A leucine on a loop between an aspartate and a lysine stands out at this site on the target, an OB domain-containing protein from Methanococcales. Nearby strands carry a mix of aromatic and charged side chains. The binder is an antibody Fv. Every structure and every effect described here is computed rather than measured.

Target sequence: MRIPAKKIPINEITSGEFVETEGQWESNYIVTKTSKQVSRVAIYGIIVSKYTNTAKEFCSVTVEDLTGDIRVSGFKGMAKKLETFKKGDVVLVVGRLRKDLKENIYVFPEIVREVEADEFFLNVFENY

Starting design: VH: QVQLVQSGAEVKKPGSSVKVSCKASGYDFNDYLLSWVRQAPGQGLEWMGRILPNYDSTNYAQKFQGRVTITADKSTSTAYMELSSLRSEDTAVYYCARDEIVDGRDIGMVYWGQGTTVTVSS VL: QSVLTQPPSASGTPGQRVTISCSGSSSNFRGMDINWYQQLPGTAPKLLIYDNNKRLRGVPDRFSGSKSGTSASLAISGLQSEDEADYYCAARTISTKTDVFGGGIKLTVL

Modelled complex:
């Protein structure tokens, strides 16, 4: 059974305490400053940069909302999907959380789609 | 804590096959590239291939194309490397290794298994 | 044929700066990102440098990497006896989406 994605501002993700879990049956999660546990996130934001490594079939974008920024990194099919976006695109990203070796939290995406600016502002103002 | 634990040493006859396992723990096995690298006695490292378990997607070094098969069992978080038509030159230590991400970049093989010695002799 | 070429050995004395090299013969070498691995006797390799010159967390700052033209270098300043090891450069090949190691270089600390 899949845990519902939590609509959440980027700064609440990046300021949370990351908890690493083991095994494929448990997801990594953050503990927010309000003591909520969040493992899957939904983020509305604007793509501000993109990095592609064709040899590894890897793509990473940086997504900003009004509160901060976060990297969204994928391989293979998701990398190809991420490569279709460009700087300035407004997107919804749904995915799970990971932590890199510098302790930065990033999103491993399940869904990335372009959205209209009105959808972005509505969702940002409702939850931020 | 990321760990890669490999199966034990093997002694094989020429012409047979070997299947080495690599059990992963401490991370989501499906989401990271995992490579196989071997090293013959007194020789350098040879990259054999890799898998992304989430897609069962593999890439093989040309030297091993047709003899190597890399697979993953997502339910046990275990990768396998099978090398067929063994020759004495295949005597080596075989490693599995997992890539890492930093600053939105795949930086290469950071976590390594302990190695598995495969000896091919008649 | 090896895409990446390394001399077979190098040596230095404690406290010296040594530079070990990796060269490419392919037209794509300028576009490759070079990693450096250290392998101590009887152990698995350890990543030291990624993306030509970036040090992995926990690697002493006396290790540094550089790349220019068709050549990449790993410099070790203040050489110590525990630096005696094999050192491999590594890169990816875009056309086949595969990785490759150089032949390795044995560093002896005298």
């Amino acid at each position: 059974m899949r845990i519902p994605a939590k609509k959440i501002p980027i700064n609440e993700i990046t300021s949370g305490e990351f908890v690493e879990t083991e095994g494929q049956w448990e997801s990594n999660y953050i503990v927010t400053k309000t003591s909520k546990q969040v493992s899957r996130v939904a983020i509305y934001g604007i793509i501000v940069s993109k990095y592609t490594n064709t040899a590894k079939e890897f793509c990473s974008v940086t997504v900003e909302d009004l509160t901060g920024d976060i990297r969204v990194s994928g391989f293979k099919g998701m990398a190809k999907k991420l490569e279709t976006f460009k700087k300035g695109d407004v997107v919804l990203v749904v995915g799970r959380l990971r932590k890199d070796l510098k302790e930065n939290i990033y999103v491993f995406p399940e869904i990335v789609r372009e959205v209209e600016a009105d959808e972005f502002f509505l969702n940002v103002f409702e939850n931020y | 804590q990321v760990q890669l634990v490999q199966s034990g040493a093997e002694v094989k006859k020429p012409g047979s096959s070997v299947k080495v396992s690599c059990k992963a723990s401490g991370y989501d096995f499906n989401d990271y590239l995992l490579s196989w690298v071997r090293q013959a006695p007194g020789q350098g490292l040879e990259w054999m291939g890799r898998i992304l378990p989430n897609y069962d997607s593999t890439n093989y070094a040309q030297k091993f194309q047709g003899r190597v098969t890399i697979t993953a069992d997502k339910s046990t978080s275990t990768a396998y490397m099978e090398l067929s038509s063994l020759r004495s030159e295949d005597t080596a230590v075989y490693y599995c290794a997992r890539d890492e991400i930093v600053d939105g970049r795949d930086i290469g093989m950071v976590y390594w298994g302990q190695g598995t010695t495969v000896t091919v002799s008649s | 044929q090896s895409v990446l070429t390394q001399p077979p050995s190098a040596s230095g004395t404690p406290g010296q700066r040594v530079t070990i090299s990796c060269s490419g013969s392919s037209s794509n070498f300028r576009g490759m990102d070079i990693n450096w691995y250290q392998q101590l006797p009887g152990t698995a390799p350890k990543l030291l440098i990624y993306d030509n010159n970036k040090r992995l967390r926990g690697v002493p700052d006396r290790f540094s990497g550089s790349k220019s033209g068709t050549s990449a270098s790993l410099a070790i300043s203040g050489l110590q006896s525990e630096d005696e090891a094999d050192y491999y450069c590594a890169a990816r090949t875009i056309s086949t989406k595969t990785d490759v190691f150089g032949g390795g270089i044995k560093l002896t600390v005298l």

Numbering runs sequentially along each chain and follows no antibody scheme. Each mutant is made from the running best, initially the starting design, and compared with it. Edits carry forward only where stated.

Mutant 1, with D to T at heavy-chain position 28 and I to A at light-chain position 94, is a better predicted binder. In CDR-H1, the threonine gives up salt bridges to target R96 and R98 and rests against R98. In CDR-L3, the small alanine sits against target A55, which the isoleucine only grazed. Neither edit can be credited alone, and both enter the running best.

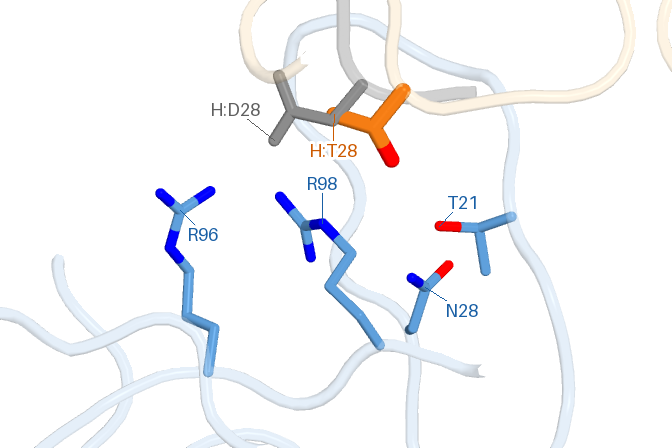
D to T at heavy-chain position 28, with the old side chain in gray, the new one in orange, and target T21, N28, R96 and R98 in blue. Dashes in these pictures mark polar contacts in a single prediction; the description keeps to bonds found in a majority of the models.

Mutant 2, L to D at light-chain position 56, leaves predicted binding essentially unchanged. This CDR-L2 position loses most of its contact with target L101, the loop leucine. Light-chain R57 now lies against that leucine, which may compensate.

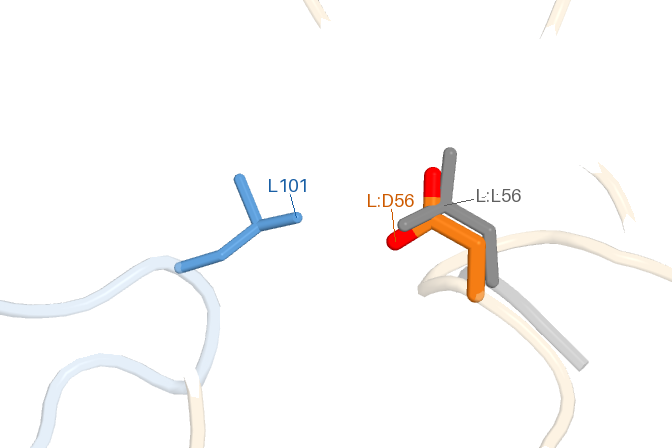
L to D at light-chain position 56, beside target L101.

Mutant 3 combines E to V at heavy-chain position 100 with D to F at light-chain position 51, and scores far below the running best. Beforehand, the CDR-H3 glutamate touches target L101 and the CDR-L2 aspartate has no consistent target contact. The mutant cannot be placed reliably on the target, so contacts do not explain the drop.

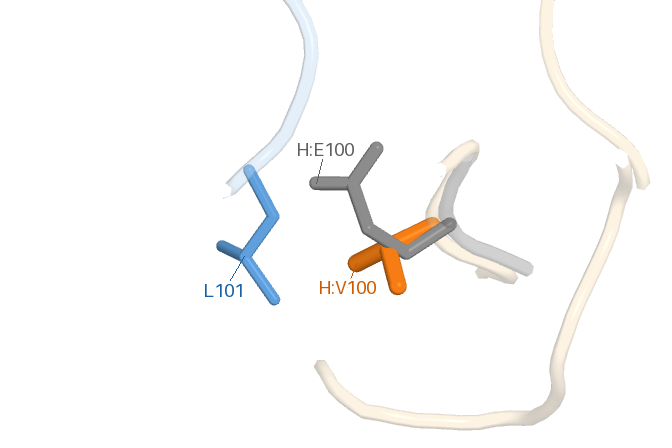
E to V at heavy-chain position 100, overlaid on the earlier design's pose near target L101.

Mutant 4, with D to Y at heavy-chain position 31 and K to V at light-chain position 97, is a much poorer predicted binder. The aspartate pairs with target R96 and R98, and the lysine with target E57. Neither replacement can form a salt bridge, a plausible cause, though the mutant's pose is uncertain and the two effects cannot be separated.

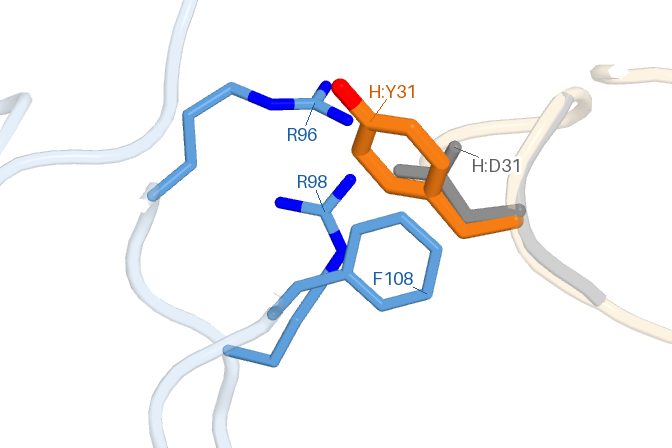
D to Y at heavy-chain position 31, overlaid on the earlier design's pose near target R96, R98 and F108.

In mutant 5, R to K at heavy-chain position 105 and D to L at heavy-chain position 106 are together predicted to impair binding. The lysine keeps the contact with target Y51. The leucine touches target K56, F58 and F75 but cannot keep the aspartate's salt bridge to K56. Light-chain D99 picks up that pairing, while heavy-chain D31 loses its bridge to target R96. The added hydrophobic contact apparently does not cover the losses.

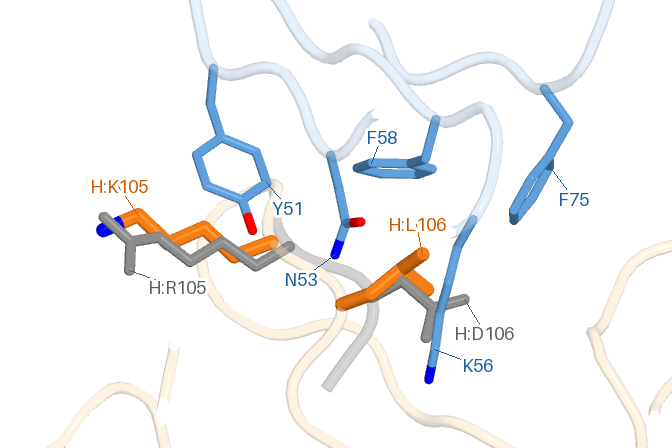
D to L at heavy-chain position 106 and R to K at 105, with target Y51, N53, K56, F58 and F75.

With I to L at heavy-chain position 101, mutant 6 has sharply reduced predicted binding. The CDR-H3 isoleucine nestles among target F58, F75, D100 and Y106, and its backbone hydrogen-bonds to that of target L101. The replacement keeps only the two phenylalanine contacts. Since the side chains are isomers, the position of the branch probably matters more than hydrophobicity alone.

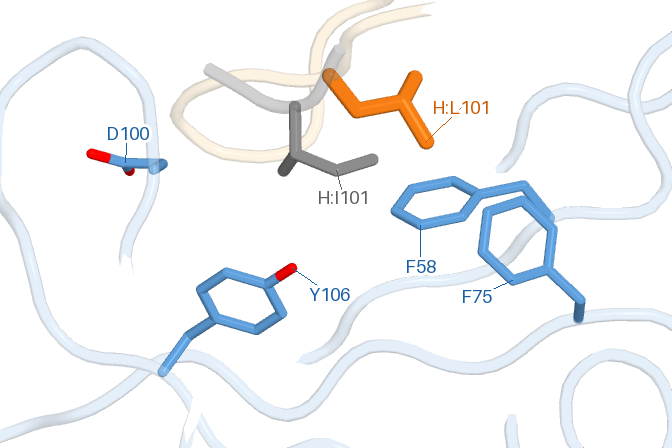
I to L at heavy-chain position 101, among target F58, F75, D100 and Y106.

Mutant 7, L to Q at heavy-chain position 52, scores below the running best. The CDR-H2 leucine lies against target F75 and K76, whereas glutamine reaches only F75. A polar amide is likely a poorer match for an aromatic ring and the hydrocarbon stem of a lysine.

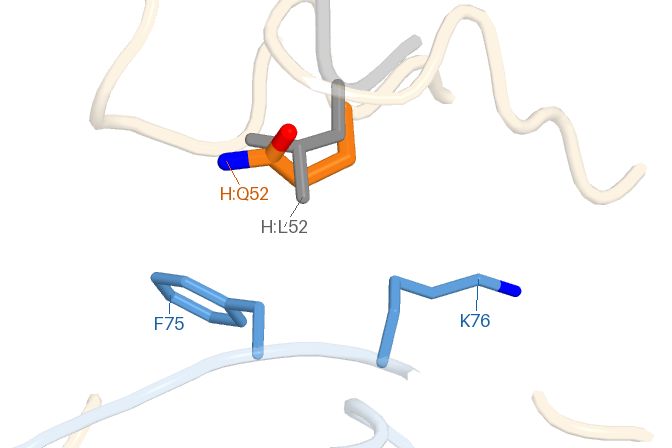
L to Q at heavy-chain position 52, with target F75 and K76.

Mutant 8, Y to I at heavy-chain position 32, is a poorer predicted binder. The CDR-H1 tyrosine only brushes target R98, K99 and Y106, while the isoleucine makes firmer contact with R98. These contacts do not account for the decline.

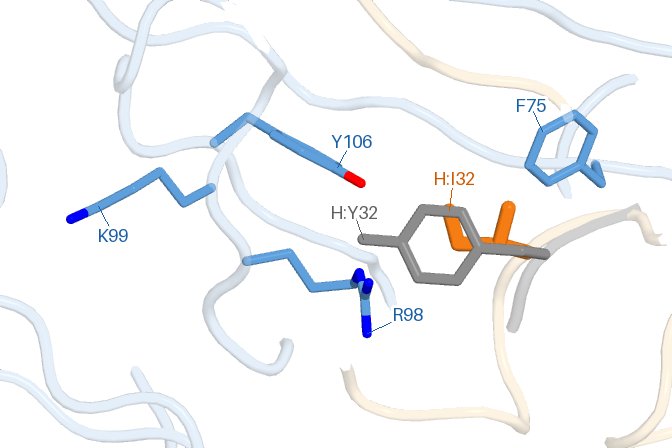
Y to I at heavy-chain position 32, with target F75, R98, K99 and Y106.

In mutant 9, G to D at heavy-chain position 104 is predicted to impair binding severely. Where glycine makes only glancing contacts, aspartate meets target Y51, hydrogen-bonds to S60 and forms a salt bridge with R71. However, heavy-chain I101 loses target D100, Y106 and the backbone bond to L101. Making room for a side chain seems to displace CDR-H3, at a cost greater than the new bonds repay.

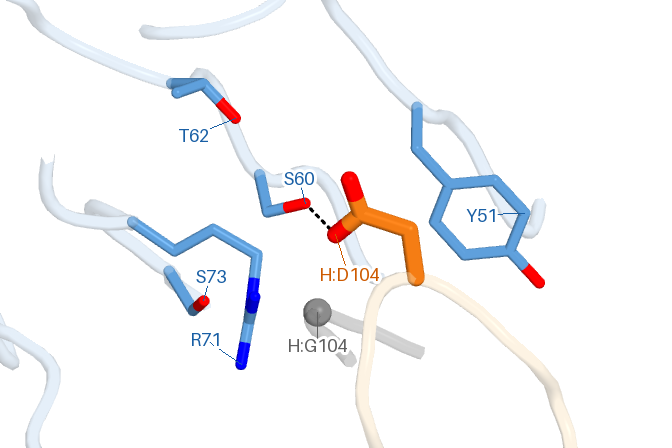
G to D at heavy-chain position 104, with target Y51, S60, T62, R71 and S73.

Mutant 10, Y to F at heavy-chain position 27, scores about level with the running best. Either ring just skims target E20, T21 and E22, so the hydroxyl appears to contribute little.

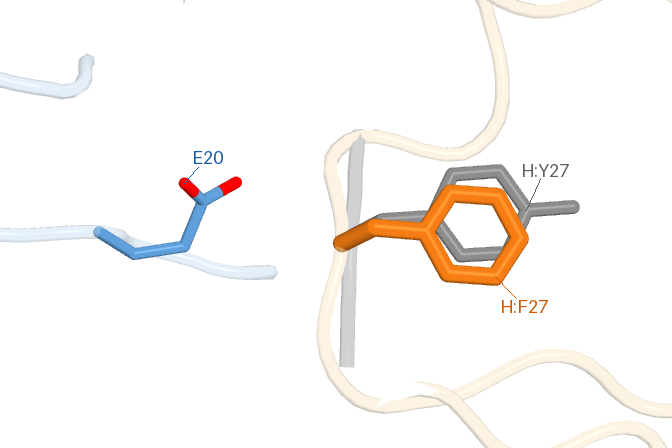
Y to F at heavy-chain position 27, near target E20.

Mutant 11 carries E to I at heavy-chain position 100, and predicted binding is reduced. Both side chains touch target L101, so the local contact offers no explanation. Further away, heavy-chain S57 no longer rests on target K76, nor light-chain R92 on target A55. A branched hydrophobic residue may disturb the loop here, which would also fit the valine in mutant 3.

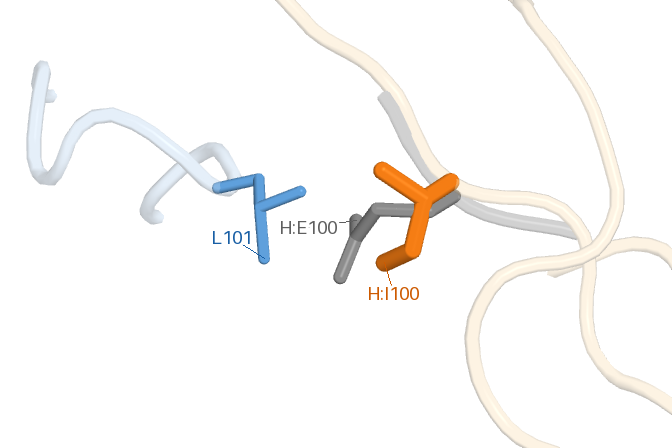
E to I at heavy-chain position 100, beside target L101.

Mutant 12, V to T at heavy-chain position 102, is a far poorer predicted binder. Valine leans on target L101 and K102, while threonine contacts target D100 instead. Heavy-chain I101 loses the same contacts as in mutant 9. Threonine is close to valine in shape, so its polar hydroxyl is the likely reason the loop shifts.

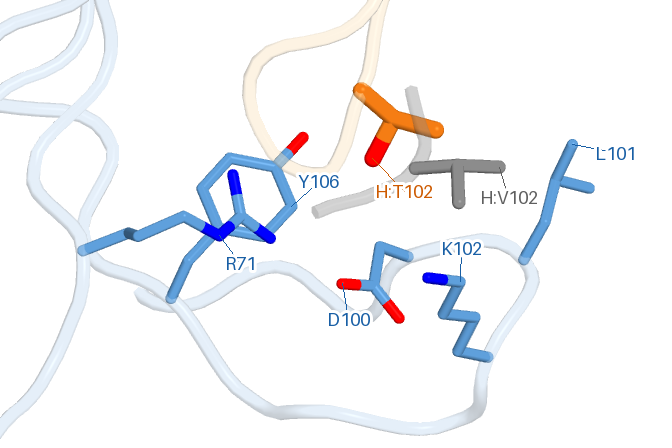
V to T at heavy-chain position 102, with target R71, D100, L101, K102 and Y106.

Mutant 13 pairs R to S at heavy-chain position 50 with Y to N at heavy-chain position 55, and scores below the running best. Serine loses the arginine's hydrogen bond to the backbone of target A55. Asparagine loses the tyrosine's bond to the backbone of target F75 and most of its contact with K76. Both CDR-H2 replacements may be too short, though their separate costs are unknown.

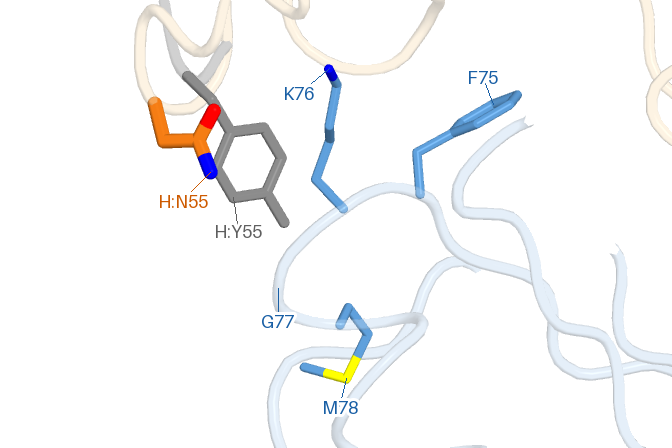
Y to N at heavy-chain position 55, with target F75, K76, G77 and M78.

In mutant 14, N to I at heavy-chain position 54 is predicted to improve binding. The CDR-H2 asparagine scarcely reaches target F108, whereas isoleucine settles against it. Covering the ring with a nonpolar side chain probably supplies the gain. The edit joins the running best.

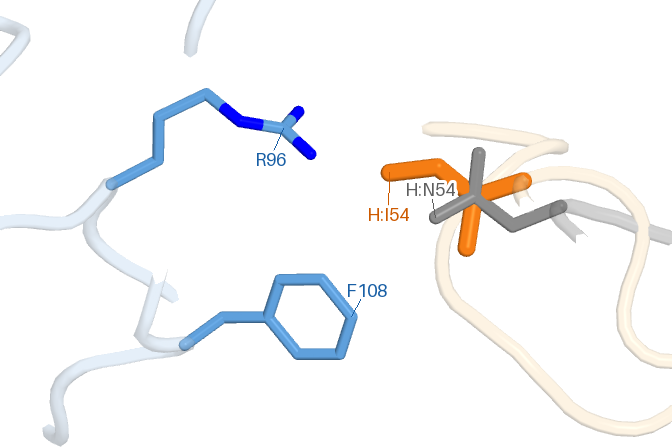
N to I at heavy-chain position 54, with target R96 and F108.

Mutant 15, R to S at light-chain position 92, scores above the running best and replaces it. The CDR-L3 arginine lies against target A55 and K56, and serine keeps only K56. Removing a positive charge beside that lysine may relieve repulsion. The reading is tentative because other contacts also move: heavy-chain R50 brings its own charge near target K56, and heavy-chain T28 gains a hydrogen bond to the backbone of target T21.

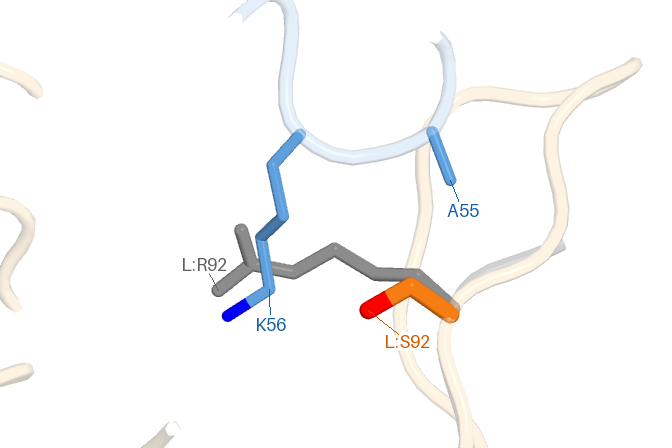
R to S at light-chain position 92, with target A55 and K56.

With V to I at heavy-chain position 102, mutant 16 shows no appreciable change in predicted binding and is not kept. Isoleucine holds the same contacts with target L101 and K102. Set beside mutant 12, this suggests that the position tolerates a little more bulk far better than added polarity.

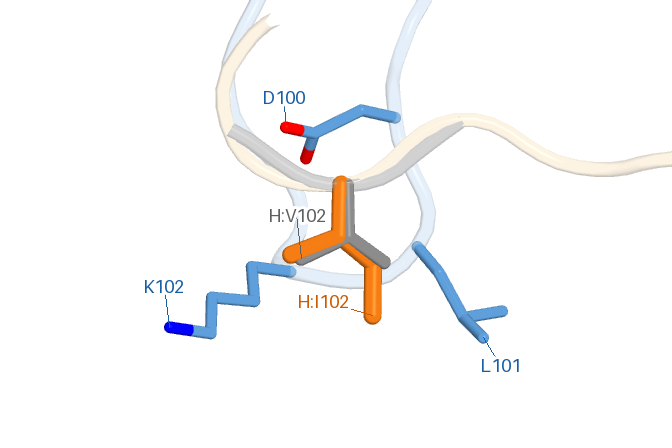
V to I at heavy-chain position 102, with target D100, L101 and K102.

The overall best is mutant 15, a far better predicted binder than the starting design, with a confidently modelled interface. It carries D to T at heavy-chain position 28, N to I at heavy-chain position 54, R to S at light-chain position 92 and I to A at light-chain position 94.

Final design: VH: QVQLVQSGAEVKKPGSSVKVSCKASGYTFNDYLLSWVRQAPGQGLEWMGRILPIYDSTNYAQKFQGRVTITADKSTSTAYMELSSLRSEDTAVYYCARDEIVDGRDIGMVYWGQGTTVTVSS VL: QSVLTQPPSASGTPGQRVTISCSGSSSNFRGMDINWYQQLPGTAPKLLIYDNNKRLRGVPDRFSGSKSGTSASLAISGLQSEDEADYYCAASTASTKTDVFGGGIKLTVL

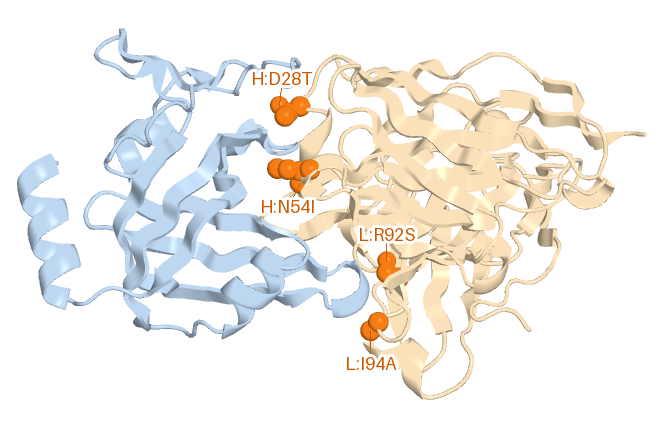
The whole final complex, with the target in pale blue, the binder in pale orange and the side chains that differ from the start as orange spheres.

The predictions favor an interface centered on CDR-H3. They call for isoleucine at heavy-chain position 101, against target F58 and Y106 and backbone-bonded to target L101, with valine or isoleucine at heavy-chain 102 and glycine at 104. Around this core, they favor nonpolar side chains on the target's rings: heavy-chain L52 on target F75 and heavy-chain I54 on target F108. Heavy-chain Y32 and E100 are each preferred to isoleucine.

The best design also meets the target's basic residues with acids, pairing heavy-chain D31 with target R96, heavy-chain D103 with target R71 and K102, and heavy-chain D106 and light-chain D99 with target K56, although none is tested alone. Near target A55 and K56, small uncharged side chains appear to suit light-chain position 92 and, less certainly, 94.

The changes to avoid, on these predictions, are chiefly those that reshape CDR-H3, even when they look conservative or add a salt bridge: leucine at heavy-chain position 101, threonine at 102 and aspartate at 104.